Client: The target is the N-terminal part of a MaoC-like dehydratase domain-containing protein from Chloroflexota: MNVLDAEIGQNYGPYELKFEDKNINDYINCVTFPENKEIYNEYLPPFLVIALALSNLIEEIQLFNIGLEAVHSGQEVTWNREIYSNEIIYAKGKLSSKKSIKKSLFLVFLVEYTDKKDEIVGSSVSKIILNEK

The starting binder is a nanobody, numbered sequentially along its chain: QVQLVQSGGGLVQAGGSLRLSCAASVRLSSIFAMGWYRQAPGKQRELVADIASSGNTYYADSGKGRFTISRDNAKNTVYLQMNRLKPEDTAVYYCHAIDFFNPKRGAWGQGTQVTVSS

What is the site like?

Consultant: It is largely hydrophobic. One target helix supplies Phe47, Leu48, Ala51 and Leu54, another supplies Asn23 and Tyr27, and a more polar strand runs from His72 to Val77. All structures and binding outcomes here are computed predictions, not measurements.

Client: What does I98H/F101T do in the nanobody's CDR3? Ile98 touches target Leu48, and Phe101 touches target Phe64.

Consultant: The pair is predicted to be damaging, with no reliable pose. Both mutations make hydrophobic contact residues more polar, which may explain it, but their effects cannot be separated.

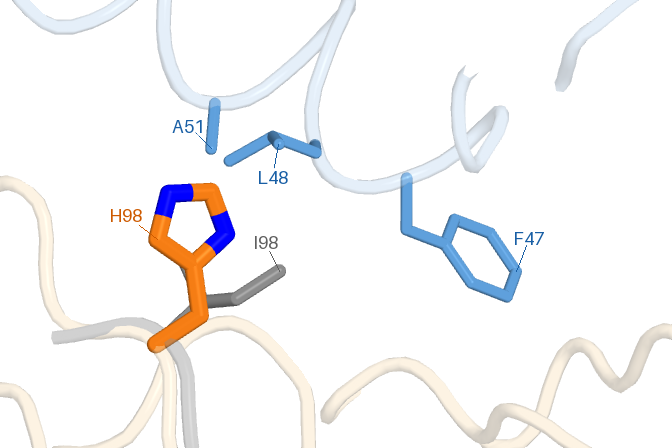
I98H overlaid on the earlier pose near target Phe47, Leu48 and Ala51, with the old side chain gray, the new one orange and the target blue. Here and below, any dashes link polar atoms that lie close in one sampled model; the text counts only contacts that most of the models share.

Client: And K104L? Lys104, in CDR3, rests against target Leu52.

Consultant: That is predicted to be advantageous, and the variant becomes the current lead. Leu104 keeps that contact and adds target Asn23 and Leu48. An uncharged, greasy side chain probably suits these leucines better.

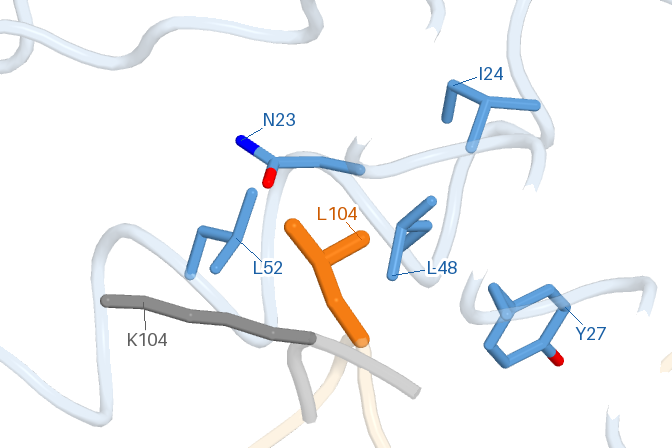
K104L, with the old binder overlaid on the new pose, near target Asn23, Leu48 and Leu52.

Client: How about F32R/D50E? Phe32 in CDR1 contacts target Phe47, Ile50, Ala51, Leu54 and His72, while Asp50 in CDR2 meets Phe47.

Consultant: Together they are predicted to be severely damaging, and no dependable pose emerges. Burying arginine's charge in that hydrophobic patch could be costly, though the longer glutamate may contribute.

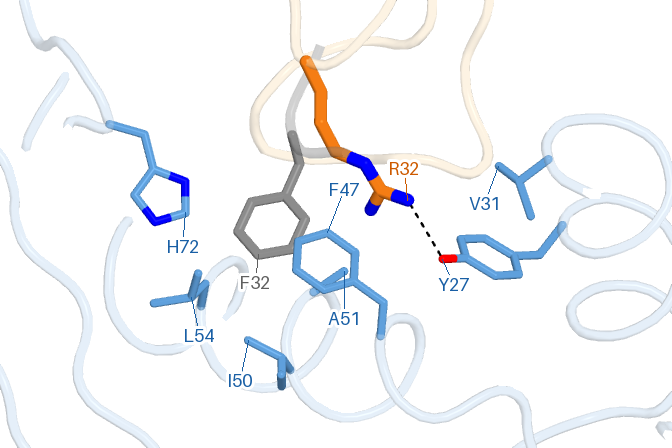
F32R beside target Phe47, Ile50, Ala51, Leu54 and His72.

Client: What of S54G in CDR2, where Ser54 lies against target His72 and Gly74?

Consultant: It is predicted to be tolerated, with essentially no change, so the current lead stays. Gly54 only grazes the strand, suggesting that the serine side chain adds little.

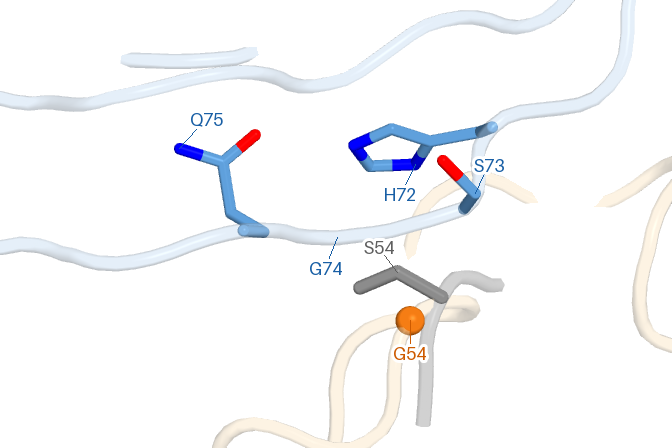
S54G along target His72, Ser73, Gly74 and Gln75.

Client: And A52V/R105I? Ala52 in CDR2 touches target Phe47, and Arg105 in CDR3 has no stable target contact.

Consultant: This variant is predicted to be very damaging and lacks a trustworthy pose. Valine may crowd target Phe47, or losing the arginine may alter the loop.

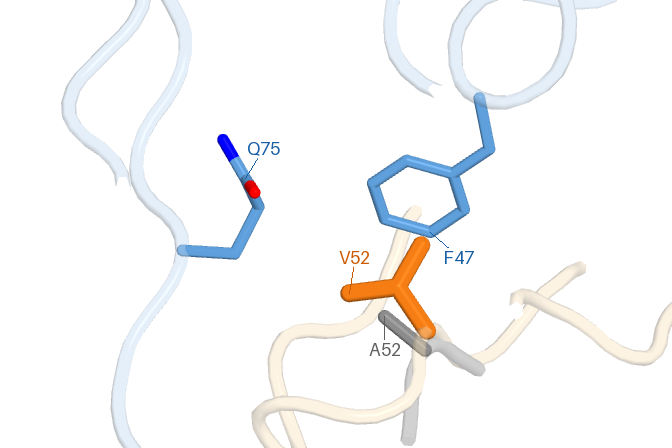
A52V overlaid on the earlier pose beside target Phe47 and Gln75.

Client: What about L104V? Leu104 contacts target Asn23, Leu48 and Leu52.

Consultant: The mutation is predicted to be damaging. Val104 merely brushes target Asn23, Tyr27 and Leu48, so this position seems to need reach as well as hydrophobicity.

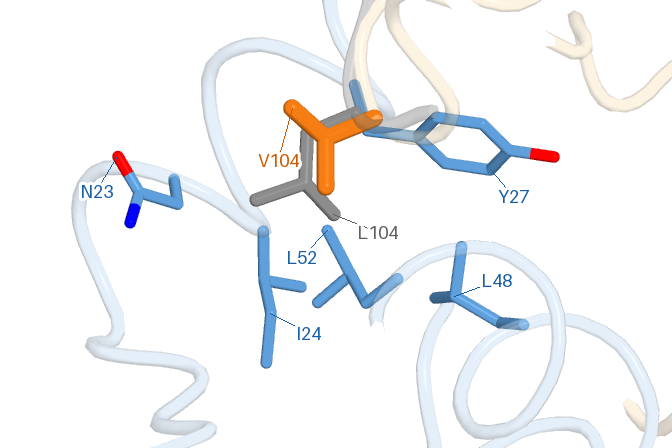
L104V near target Asn23, Tyr27, Leu48 and Leu52.

Client: How does A97V fare? Ala97, at the base of CDR3, hardly reaches target Tyr27.

Consultant: It is predicted to be highly damaging, leaving no credible pose. The target contacts do not explain this, though extra bulk might disturb the nanobody's own packing.

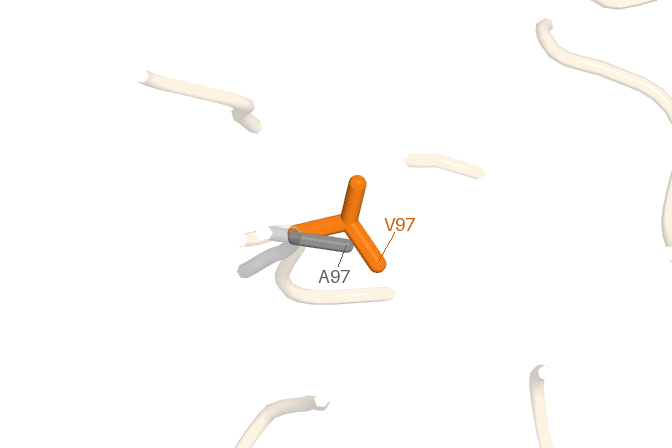
Close-up of A97V overlaid on the earlier pose.

Client: And H96V next door? His96 hydrogen-bonds to target Tyr27.

Consultant: This is also predicted to be severely damaging, with the pose uncertain. Valine's side chain cannot form that bond or match the ring's reach, and either loss could matter.

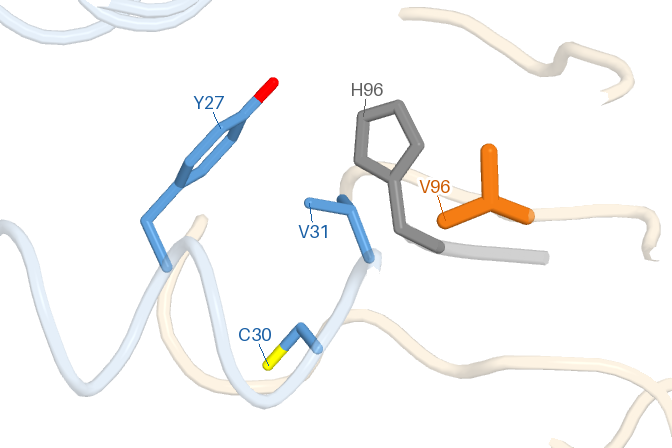
H96V facing target Tyr27, Cys30 and Val31.

Client: What does N56M do? Asn56 in CDR2 touches target Gln75 and hydrogen-bonds to its backbone.

Consultant: It is predicted to be advantageous and joins the current lead. Met56 gives up the bond but spans target Phe47, Gln75, Glu76 and Val77. A long, flexible, nonpolar side chain apparently gains more by bridging helix and strand.

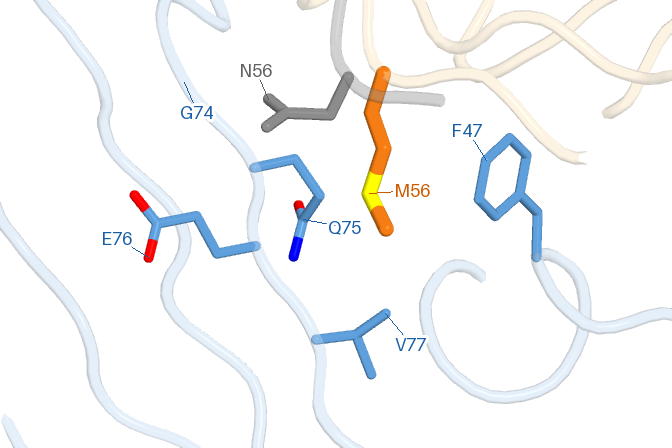
N56M among target Phe47, Gln75, Glu76 and Val77.

Client: How about S54G/D99L? Ser54 still meets target His72 and Gly74, and Asp99 in CDR3 has no persistent target contact.

Consultant: The combination is predicted to be advantageous, and both mutations carry forward. Gly54 skims the strand and Leu99 makes no lasting contact, but binder Phe100 gains a backbone hydrogen bond to target Ser55. S54G alone was neutral in an earlier background, which hints at Leu99 reshaping the loop without establishing it.

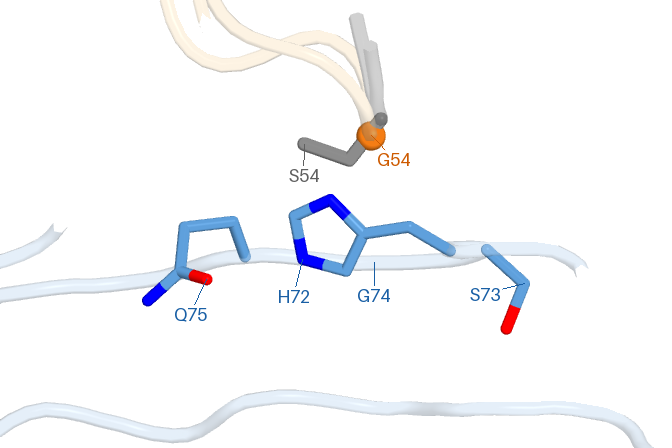
S54G next to target His72, Ser73, Gly74 and Gln75.

Client: And F32Y/F101Y? Phe32 sits in the patch around target Phe47 and Leu54, now also touching Gln75, and Phe101 meets target Phe64.

Consultant: Those two added hydroxyls are predicted to be very damaging, and no reliable pose remains. One or both may be hard to accommodate against nonpolar surfaces.

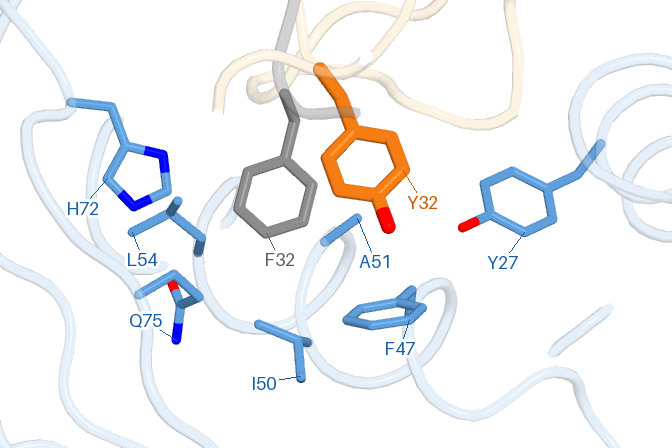
F32Y amid target Phe47, Ile50, Leu54, His72 and Gln75.

Client: What about M56N/L104K? Met56 bridges target Phe47 and the strand, and Leu104 contacts target Asn23, Leu48 and Leu52.

Consultant: The double reversion is predicted to be strongly damaging. The pose moves, Asn56 keeps only target Phe47 and Gln75, and Lys104 just grazes target Asp26 and Tyr27. Reduced nonpolar packing at both positions is a plausible cause.

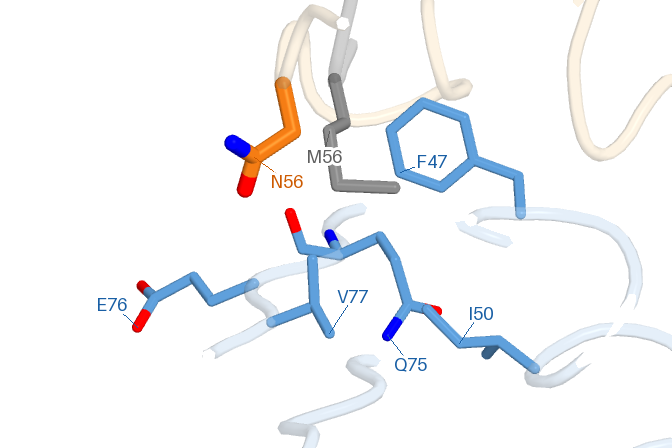
M56N beside target Phe47, Gln75, Glu76 and Val77.

Client: And I98L/N102E in CDR3? Ile98 now rests on target Tyr27, while Asn102 has no consistent target contact.

Consultant: This pair is predicted to be advantageous, and both enter the current lead. Leu98 reaches target Tyr27 and Leu48, while Glu102 only brushes target Ser55. Binder Leu104 trades target Leu48 and Leu52 for Tyr27. Leucine's shape may fit better between the helices, but neither mutation is tested alone.

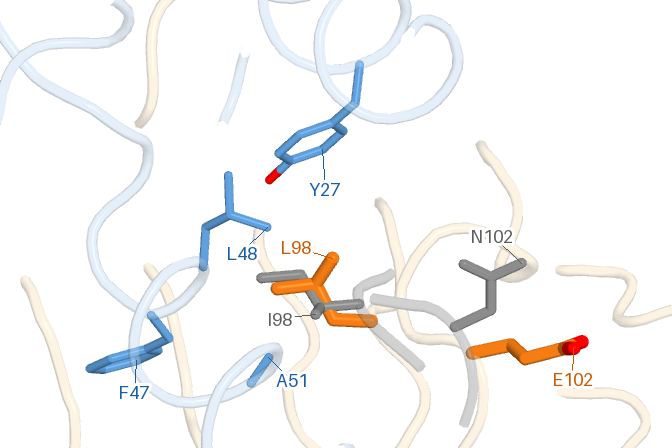
The I98L/N102E variant near target Tyr27, Phe47, Leu48 and Ala51.

Client: How does F32Y/F100I do? Phe32 occupies its usual patch, and Phe100 in CDR3 contacts target Leu54, Ile58 and His72.

Consultant: It is predicted to be severely damaging. Tyr32 adds a hydrogen bond to target Gln75 and Ile100 adds target Ala51, yet the binder shifts and its Ser53 loses a backbone hydrogen bond to target His72. The original rings may seat it better, since extra contacts need not mean a better fit.

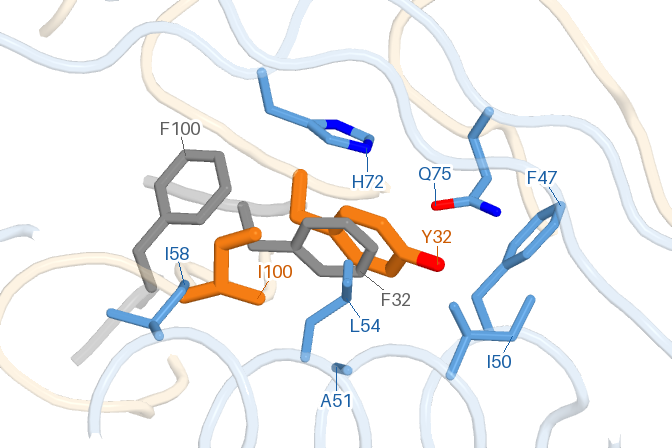
F32Y/F100I against target Phe47, Leu54, Ile58, His72 and Gln75.

Client: What of S53Q? Ser53 in CDR2 hydrogen-bonds to target His72 through both side chain and backbone.

Consultant: That mutation is predicted to be highly damaging. Gln53 bonds instead to the backbones of target His72 and Gln75, and the pose changes. Glutamine is probably too long to preserve serine's close fit.

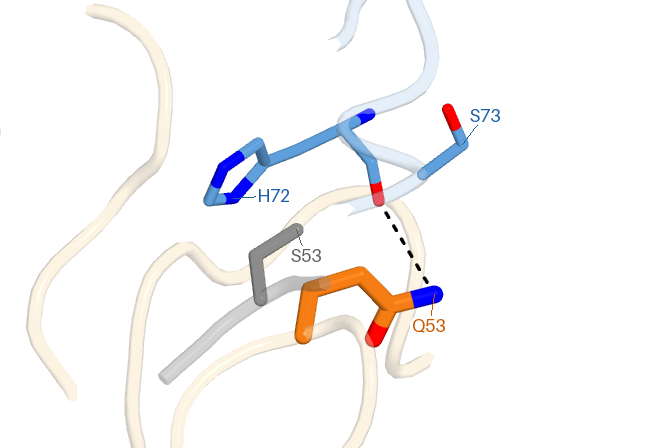
S53Q beside target His72 and Ser73.

Client: And A33L/F100N? Ala33 in CDR1 touches target Phe47, and Phe100 lies on target Leu54, Ile58 and His72.

Consultant: The variant is predicted to be very damaging, with no convincing pose. Leucine may crowd target Phe47, while asparagine would cover the hydrophobic patch poorly. Either could be responsible.

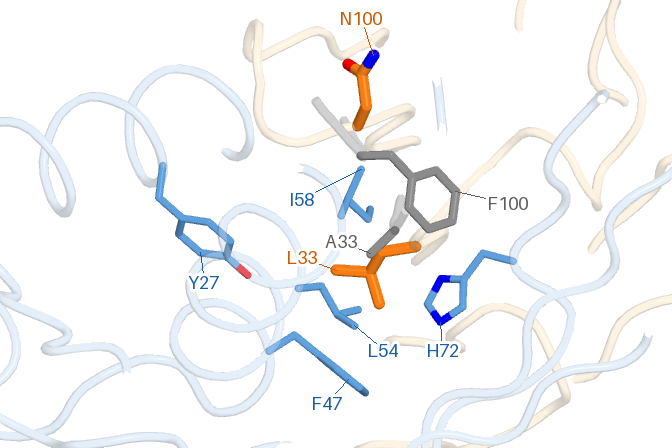
A33L/F100N near target Phe47, Leu54, Ile58 and His72.

Client: What about M56N alone? Met56 contacts target Phe47, Gln75, Glu76 and Val77.

Consultant: Even alone it is predicted to be strongly damaging. Asn56 regains its bond to the target Gln75 backbone, but the other contacts vanish and the binder moves. This supports the idea that methionine's broader packing matters more than that bond.

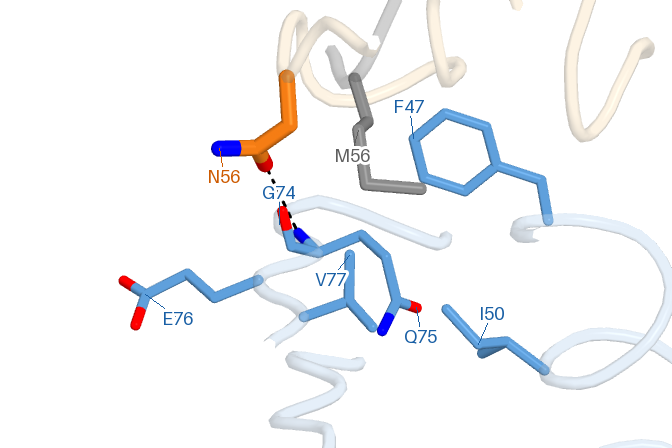
M56N near target Phe47, Gln75, Glu76 and Val77.

Client: Which design comes out best overall?

Consultant: The one carrying S54G/N56M/I98L/D99L/N102E/K104L, which has a confidently modelled interface and is predicted to bind far better than the start: QVQLVQSGGGLVQAGGSLRLSCAASVRLSSIFAMGWYRQAPGKQRELVADIASGGMTYYADSGKGRFTISRDNAKNTVYLQMNRLKPEDTAVYYCHALLFFEPLRGAWGQGTQVTVSS

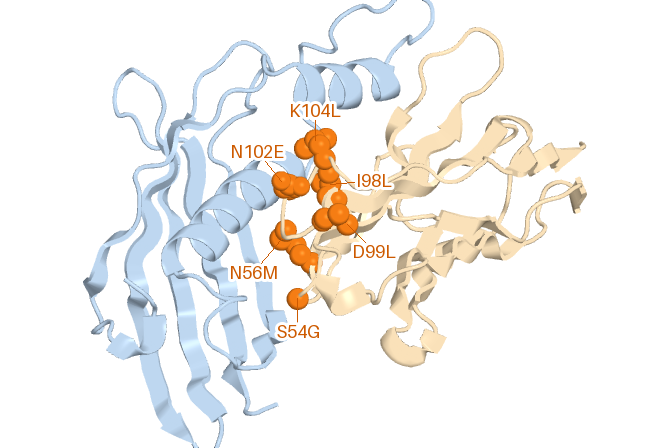
The final complex, with the target pale blue, the binder pale orange and the side chains that differ from the start as orange spheres.

Client: So what does this target want from a binder?

Consultant: The predictions favor well-fitted nonpolar coverage. The clearest evidence is for binder Met56, bridging target Phe47 and the strand, and Leu104, reaching the helix bearing target Asn23 and Tyr27. They also favor keeping binder Ser53 at target His72 and His96 at target Tyr27. On evidence from paired mutations, the binder does best with phenylalanines at 32, 100 and 101, leucine at 98, and small alanines at 33 and 52 beside target Phe47.

Avoid polar or charged replacements on the hydrophobic patches, extra bulk at binder positions 53 and 97, and shortening Leu104. A new hydrogen bond is not expected to compensate for lost packing or a displaced pose.